Mutations in a minibinder against an alphaproteobacterial DNA packaging protein

The starting design is a 63-residue minibinder that rests its second and third helices against a largely helical surface of the target, a DNA packaging protein from Alphaproteobacteria. All structures here are computed, and every effect on binding is a prediction drawn from them, not a measurement.

Target sequence: MKYTPEMVDAMVWGEEPPVEGSPVVSAAELGEWLGIAPNRIHALGRDGILPRVEGTRYPLRAAVLAYCDHARALARGKQVDAELAAEKLRLAKANAEKVETANAKLRGELIPAAEVEREWAAVLRGVRAAMLAVPSRVAQTSGHLTPHDIAAIDREVRDALEEAAHD

Starting binder: MSKSNKKKIKKMAKKHGLSDIQTKVVEIALFLFSKKFKIFRKLNDETAEEIVKIFKKHLPILL

Co-folded model of the target and the binder:
């Protein structure tokens, strides 16, 4: 092969190199320039992506330009796929936020929820008060119970409230 | 209260570590509040879980 990487760089960057007399190279030589296996060069040639002369040889400058055009087209397709995936992710996030907002609105439509929590707390305070009054009410209506019996009832009531309050 | 709601509440109560007595307290509260608040009449699993968390949060008032 007669071309250096520097000469290929000049051709890629749009400098005006000599056009005529471009060498014709083997698939192995072209593969060394492009960093791909010779069987891949032959496959690209069969697919019409790389220009061929004499069946199995390649005009170096034209083949490099065609490969670069092919690589740019592939990268452009990959970028479009990445942009679509990013848009799908963005839409999925927006939908998840919409569902979370709807659930928060449902909880905020329970502003009856603040009212429900206040009423629940009031119910619990009422239950506590009613239960704690049981020992003295029993003492008033059952005159045969001893102070020890009443204290045992009081302890059991308090234990029950504690069990309902704790995990 | 419907059998479906009761089943969902029992499921979520077990998930969140409520005792049997705490679970019964929540079920009774759900029954009483379903007469007043529409949200308690039809529950999905997510709503049932939030209800159990809210009612459990306030149980220490009994102390």
């Amino acid at each position: 092969m007669k071309y250096t990487p520097e000469m290929v760089d000049a051709m890629v960057w749009g400098e005006e190199p000599p056009v005529e007399g471009s060498p014709v190279v083997s698939a192995a030589e072209l593969g060394e320039w492009l960093g791909i296996a010779p069987n891949r060069i032959h496959a690209l040639g069969r697919d019409g992506i790389l220009p061929r002369v004499e069946g199995t040889r390649y005009p170096l400058r034209a083949a490099v330009l065609a490969y670069c055009d092919h690589a740019r087209a592939l990268a452009r397709g990959k970028q479009v796929d990445a942009e679509l995936a990013a848009e799908k992710l963005r839409l999925a996030k927006a939908n998840a936020e919409k569902v979370e907002t709807a659930n928060a609105k449902l909880r905020g439509e329970l502003i009856p929820a603040a009212e429900v929590e206040r009423e629940w707390a009031a119910v619990l305070r009422g239950v506590r008060a009613a239960m704690l009054a049981v020992p003295s009410r029993v003492a008033q209506t059952s005159g045969h119970l001893t102070p020890h019996d009443i204290a045992a009832i009081d302890r059991e009531v308090r234990d029950a409230l504690e069990e309902a309050a704790h995990d | 209260m419907s059998k479906s709601n009761k089943k969902k509440i029992k499921k979520m109560a077990k998930k969140h570590g409520l005792s049997d007595i705490q679970t019964k307290v929540v079920e009774i509260a759900l029954f009483l509040f379903s007469k007043k608040f529409k949200i308690f009449r039809k529950l999905n699993d997510e709503t049932a879980e939030e209800i159990v968390k809210i009612f459990k949060k306030h149980l220490p008032i009994l102390l």

Residues numbered above 100 belong to the target, and the rest to the binder. Val25, Ala29, Phe33, Phe55 and His58 gather around target Trp120, while Lys36 forms a salt bridge with Glu119. Ile61 and Leu62 lie against Leu124, and Gln22 hydrogen-bonds to the backbone near the target's C-terminus. Each variant is built on, and compared with, the current lead, initially this design.

The first variant combines Ile39Ser, at a loop position without steady target contact, and Leu59Gln, where leucine rests on target Ala165. It is a better predicted binder and becomes the current lead. Ser39 only grazes Glu109 and Ile111, whereas Gln59 adds hydrogen bonds to Asp167 and the Ala165 backbone. An amide plausibly suits this polar edge, although neither mutation is tested alone.

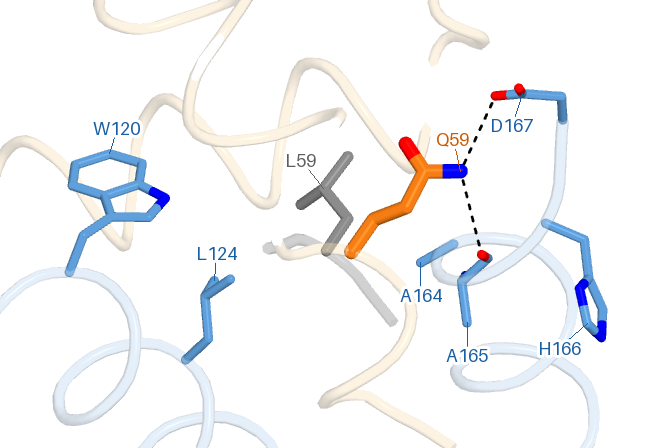
Leu59Gln near target Ala165 and Asp167, with the old side chain in gray, the new one in orange and target residues in blue. Each close-up shows one of several predicted models, with close polar atoms joined by dashes; a bond that most other predictions lack is treated as absent in the text.

Lys36His replaces the second-helix lysine that pairs with target Glu119. The mutation is predicted to be deleterious, and the model cannot place the binder reliably. Histidine, shorter and mostly uncharged, is probably a poor partner for the glutamate.

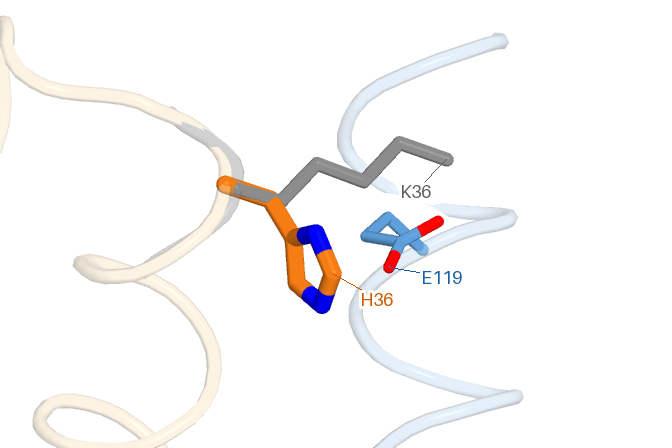
Lys36His beside target Glu119.

Lys36Tyr alters the same salt bridge, together with Lys56Trp, at a residue skimming target Asp167, and Gln59Arg, at the glutamine bonded to Ala165 and Asp167. This variant is expected to bind more weakly. Trp56 and Arg59 both lie against Asp167, but the hydrogen bond to it disappears, and Tyr36 finds no stable partner. The lost polar interactions may outweigh the added packing.

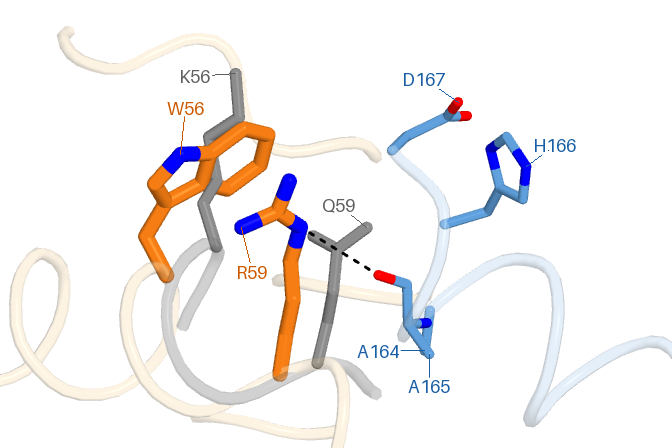
Gln59Arg and Lys56Trp near target Ala165 and Asp167.

Leu30Ile changes a residue at the fringe of target Trp120, and Lys57Glu changes the salt-bridge partner of Glu117. Predicted binding falls sharply, leaving no dependable pose. Repulsion between Glu57 and Glu117 is a likely cause, though the branched isoleucine could also disturb its helix.

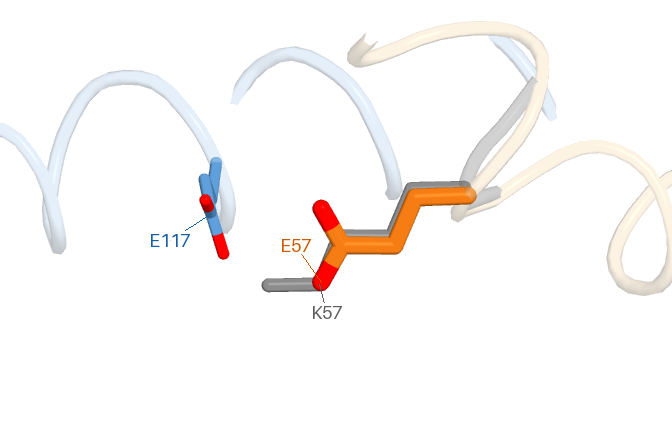
Lys57Glu and target Glu117, with the variant superimposed on the lead's pose.

Ile21Gln and Gln22Leu exchange polar and nonpolar character in the second helix. Ile21 contacts target Ala160, Glu163 and Ala164, and Gln22 bonds to the backbone of Ala164 and His166. The result is a much poorer predicted binder whose placement is uncertain. Leucine cannot make those side-chain hydrogen bonds, and glutamine may cover the alanines less well.

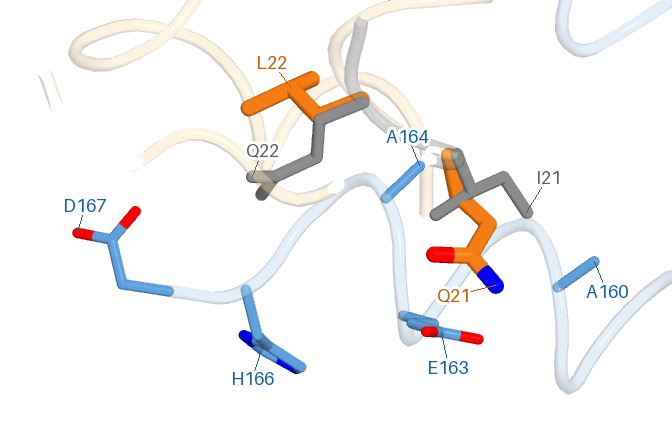
Gln22Leu and Ile21Gln near target Glu163, Ala164 and His166, superimposed on the lead's pose.

The next variant carries Phe33Tyr, Phe55Leu and Lys57Arg. The original residues touch, respectively, target Val116, Glu119 and Trp120; Leu124; and Glu117. The combination is predicted to be roughly neutral and is not kept. Tyr33 lies on Trp120 and Val123, Leu55 reaches Trp120 and Leu124, and Arg57 retains the salt bridge, so the essential chemistry appears preserved.

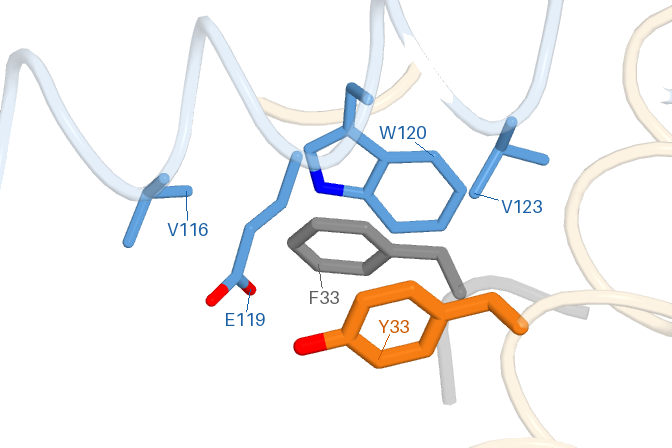
Phe33Tyr among target Val116, Glu119, Trp120 and Val123.

Leu30Met and Lys36Arg change the residues that brush target Trp120 and pair with Glu119, respectively. The modelled interface deteriorates. Met30 remains marginal, and Arg36 keeps the salt bridge but loses lysine's packing against Glu119, while His58 slips off Trp120. Positive charge alone may not suffice at position 36, although methionine could share the responsibility.

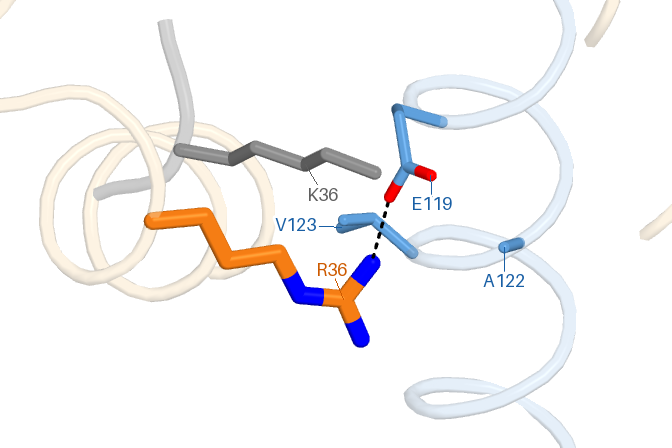
Lys36Arg near target Glu119 and Val123.

Ile51Leu alters a third-helix residue lying against target Trp120. It is expected to enhance affinity and is carried forward. Leu51 keeps that contact and adds a hydrogen bond from its backbone to the tryptophan, while Val26 and Leu30 also close in. Moving the side-chain branch away from the backbone may let the helices settle better around the ring.

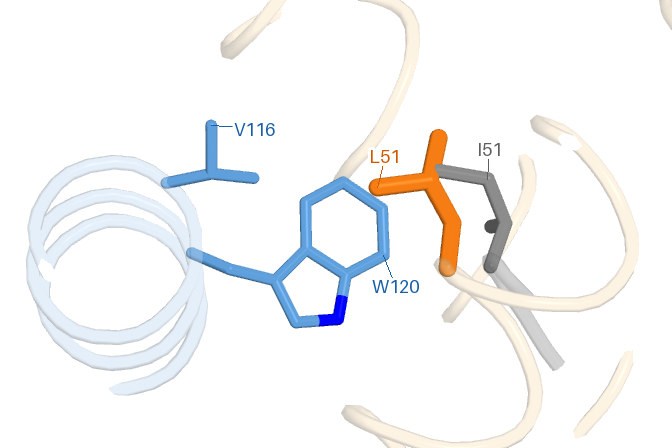
Ile51Leu beside target Val116 and Trp120.

Phe37Ile replaces a loop aromatic spanning target Ile111 and Glu119. The variant is a poorer predicted binder. Ile37 touches only Ile111, suggesting that reaching both residues is useful.

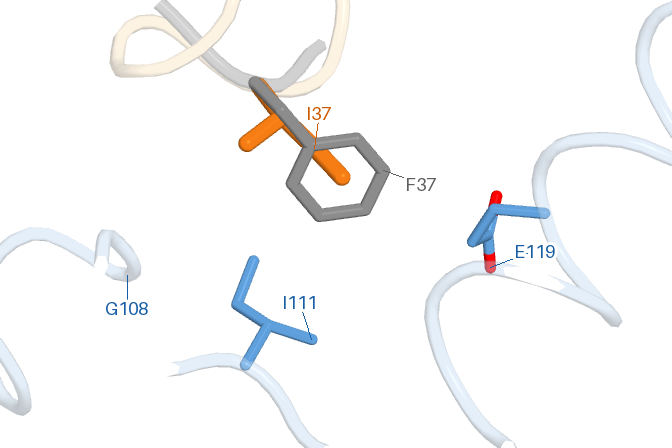
Phe37Ile near target Ile111 and Glu119.

Leu30Ala, Pro60Ser and Leu62Phe come together. Leu30 contacts target Trp120, Pro60 skims Ala165, and Leu62 rests on Leu161 and Ala164. The modelled interface improves, and all three mutations join the lead. Ala30 and Ser60 keep their predecessors' contacts, while Phe62 additionally reaches Leu124, Arg128 and Ala165. The ring may better fill the space between the target helices, though removing a helical proline could also help.

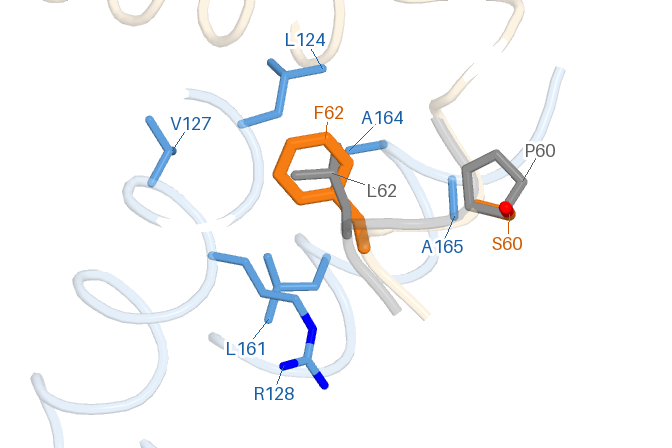
Leu62Phe and Pro60Ser near target Leu124, Arg128, Leu161 and Ala165.

Phe55Val shrinks a third-helix residue in contact with target Leu124. The mutation is predicted to be strongly deleterious. Val55 still touches Leu124 and also meets Trp120, so its own contacts do not explain the loss. Because leucine was tolerated in an earlier combination, valine's smaller size and low helix propensity are plausible causes.

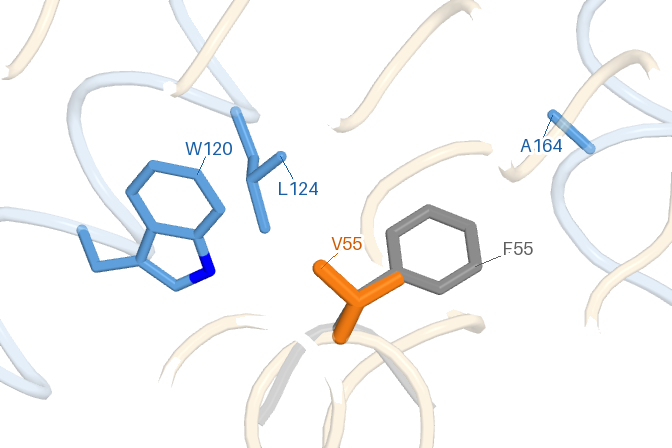
Phe55Val near target Trp120, Leu124 and Ala164.

Lys35Gln, at a position with no persistent target contact, accompanies Lys36Ile and Gln59Met. In the lead, Lys36 engages target Glu119 and Val123, and Gln59 bonds to the Ala165 backbone. The set is expected to reduce affinity. Gln35 stays clear, Ile36 merely grazes Val123, and Met59 lies along Ala165, His166 and Asp167. The salt bridge and hydrogen bond are both gone, and either loss could matter.

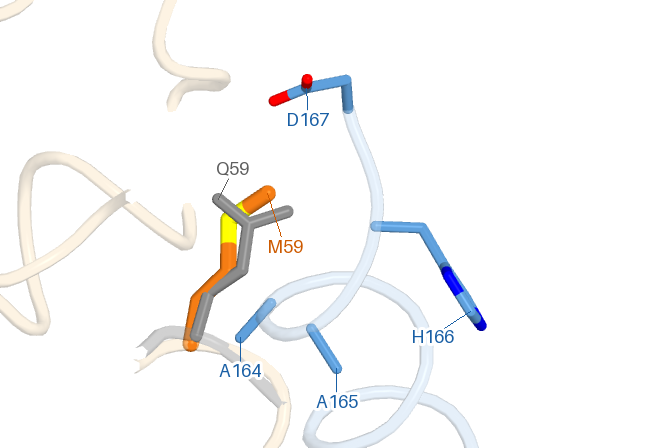
Gln59Met beside target Ala165, His166 and Asp167.

Phe33Leu is paired with Lys36Ile, replacing the ring on target Val116, Glu119 and Trp120 and the lysine bridging to Glu119. This variant is predicted to bind far more weakly, and no reliable complex emerges. Trimming the ring while removing the neighboring charge may leave the second helix poorly anchored.

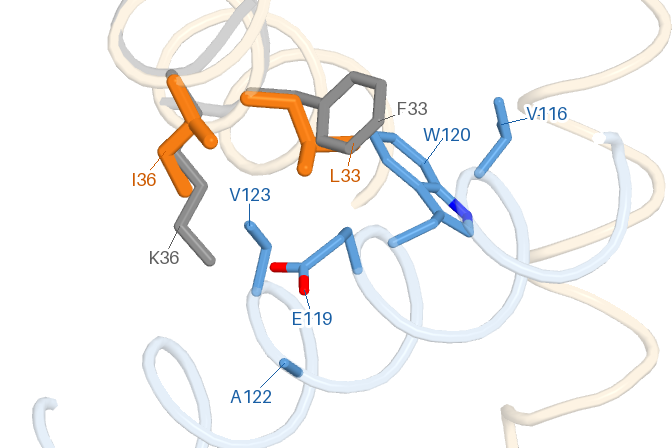
Phe33Leu and Lys36Ile near target Glu119, Trp120 and Val123, superimposed on the lead's pose.

Ile21Leu, Ile54Leu and Leu63Ala follow. Ile21 touches target Ala160 and Glu163, Ile54 touches Glu117 and Trp120, and Leu63 lies on Ala165 and His166 with its backbone bonded to Arg128. The variant is predicted to bind more tightly and becomes the lead. Both new leucines retain the old contacts, Ala63 makes only glancing ones, and Phe62 gains Val127. These shifts offer no clear explanation, although leucine generally favors helices more than isoleucine does.

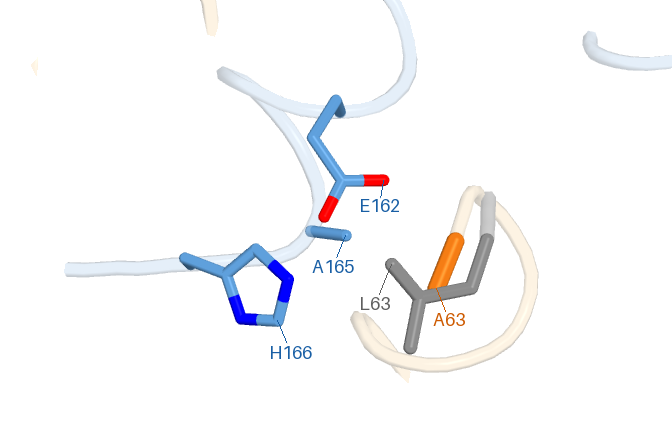
Leu63Ala near target Glu162, Ala165 and His166.

Phe33Asp, Phe40Val and Leu51Gln change three hydrophobic residues. Phe33 covers target Val116, Glu119, Trp120 and Val123, Phe40 covers Ile111 and Val116, and Leu51 adjoins Trp120. The modelled interface deteriorates severely. Gln51 still contacts and hydrogen-bonds to Trp120, but Asp33 hardly reaches the target and Val40 disengages. Lost nonpolar burial and an acid near Glu119 probably both contribute.

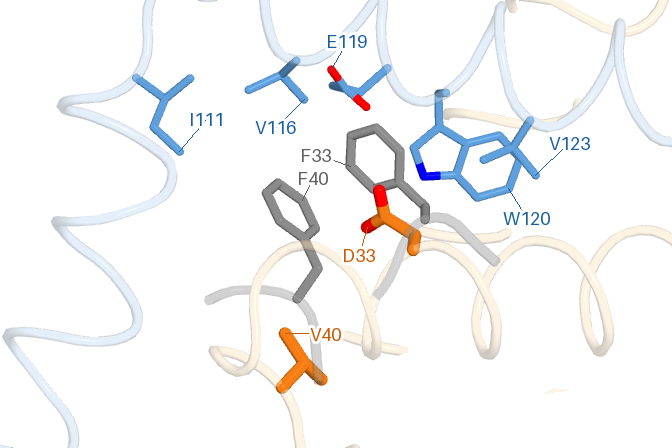
Phe33Asp and Phe40Val near target Ile111, Val116, Glu119 and Trp120.

Leu21Arg, Ser39Asp and Lys57Met alter charge at residues contacting target Ala160 and Glu163, Glu109, and Glu117, respectively. Together they are predicted to be deleterious. Arg21 gains a salt bridge with Glu163, but Met57 gives up the one with Glu117, and Asp39 sits close to the like-charged Glu109. Those costs seem to exceed the gain.

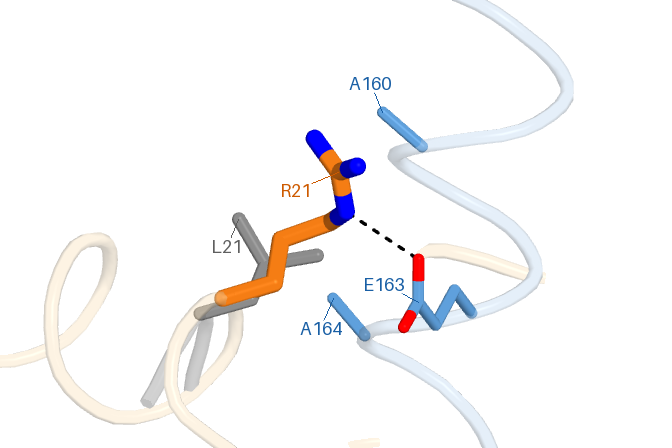
Leu21Arg beside target Ala160, Glu163 and Ala164.

Phe33Tyr returns with Gln59Leu, changing the ring beside target Trp120 and the amide bonded to the Ala165 backbone. The outcome is a poorer predicted binder. Tyr33 hydrogen-bonds to Glu119 while Lys36 loses its salt bridge there, and Leu59 touches Ala165 and Asp167 without bonding. Since Tyr33 also appeared in a neutral variant, any harm from it probably depends on context.

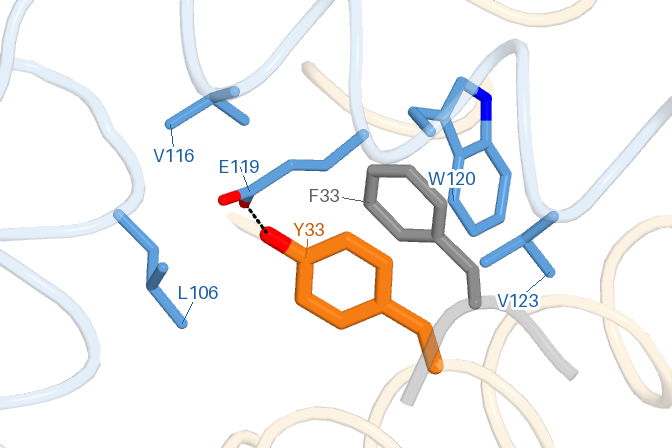
Phe33Tyr near target Glu119, Trp120 and Val123.

Phe33Leu, Phe37Ile and Phe55Tyr replace the rings around target Trp120, across Ile111 and Glu119, and on Leu124, respectively. Expected affinity is essentially unchanged, and the lead stays. Leu33 loses only Val116, Ile37 this time reaches both Ile111 and Glu119, and Tyr55 adds a hydrogen bond to the Ala164 backbone. That bond may offset the smaller side chains, and Leu33 appears tolerable with Lys36 present.

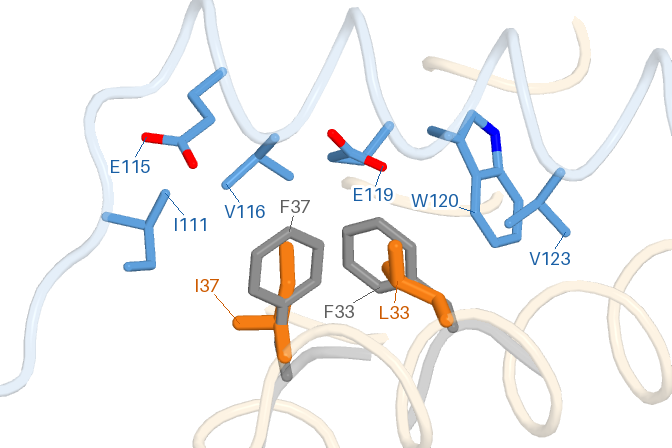
Phe33Leu and Phe37Ile near target Ile111, Val116, Glu119 and Trp120.

Gly17Ala, Phe37Pro and Phe55Trp alter residues that skim target Asp167, span Ile111 and Glu119, and contact Leu124, respectively. The variant is predicted to bind more weakly. Ala17 and Pro37 lack steady contacts, and although Trp55 extends to Ala164, the Lys36 salt bridge and the Leu51 backbone bond disappear. A reshaped loop or an oversized ring could be displacing the helices.

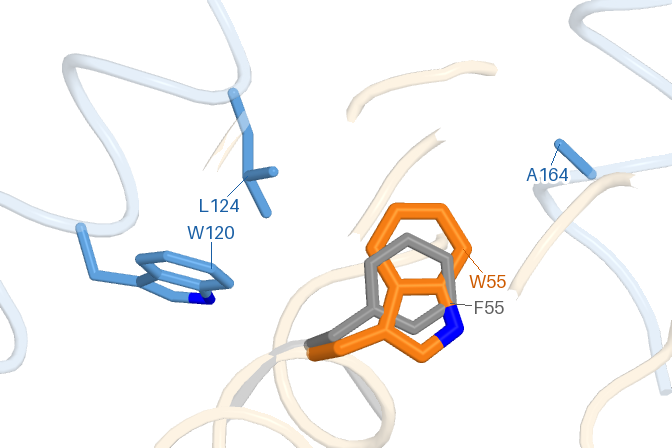
Phe55Trp near target Trp120, Leu124 and Ala164.

The best design overall carries Ile21Leu, Leu30Ala, Ile39Ser, Ile51Leu, Ile54Leu, Leu59Gln, Pro60Ser, Leu62Phe and Leu63Ala. It is a far better predicted binder than the start, with a confidently modelled interface.

Final binder: MSKSNKKKIKKMAKKHGLSDLQTKVVEIAAFLFSKKFKSFRKLNDETAEELVKLFKKHQSIFA

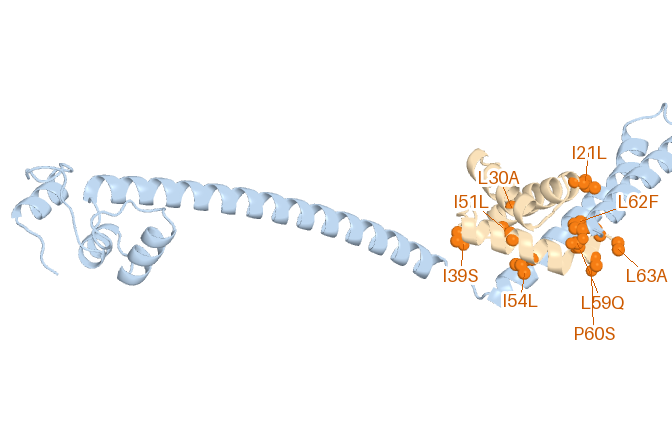
The final complex, with the target in pale blue, the binder in pale orange and side chains that differ from the start as orange spheres.

The predictions favor a hydrophobic center around target Trp120, formed by binder Val26, Ala29, Ala30, Phe33, Leu51 and Leu54, with leucine preferred over isoleucine at 51. Phe37 and Phe40 extend this surface to Ile111. Around Leu124, they favor phenylalanine at 55, with leucine or tyrosine tolerated in combinations, and phenylalanine at 62, reaching across to Leu161.

At the acidic rim, the models favor lysine at 36 for Glu119 and a positive residue at 57 for Glu117. Near the target's C-terminus, they favor glutamines at 22 and 59 that bond to its backbone, with a nonpolar residue at 21. They disfavor valine at 55, loss of these polar partners, and acids at 33, 39 or 57, each facing a target glutamate. Most of these preferences come from combined mutations, so the single substitutions at 36, 37, 51 and 55 give the clearest guidance.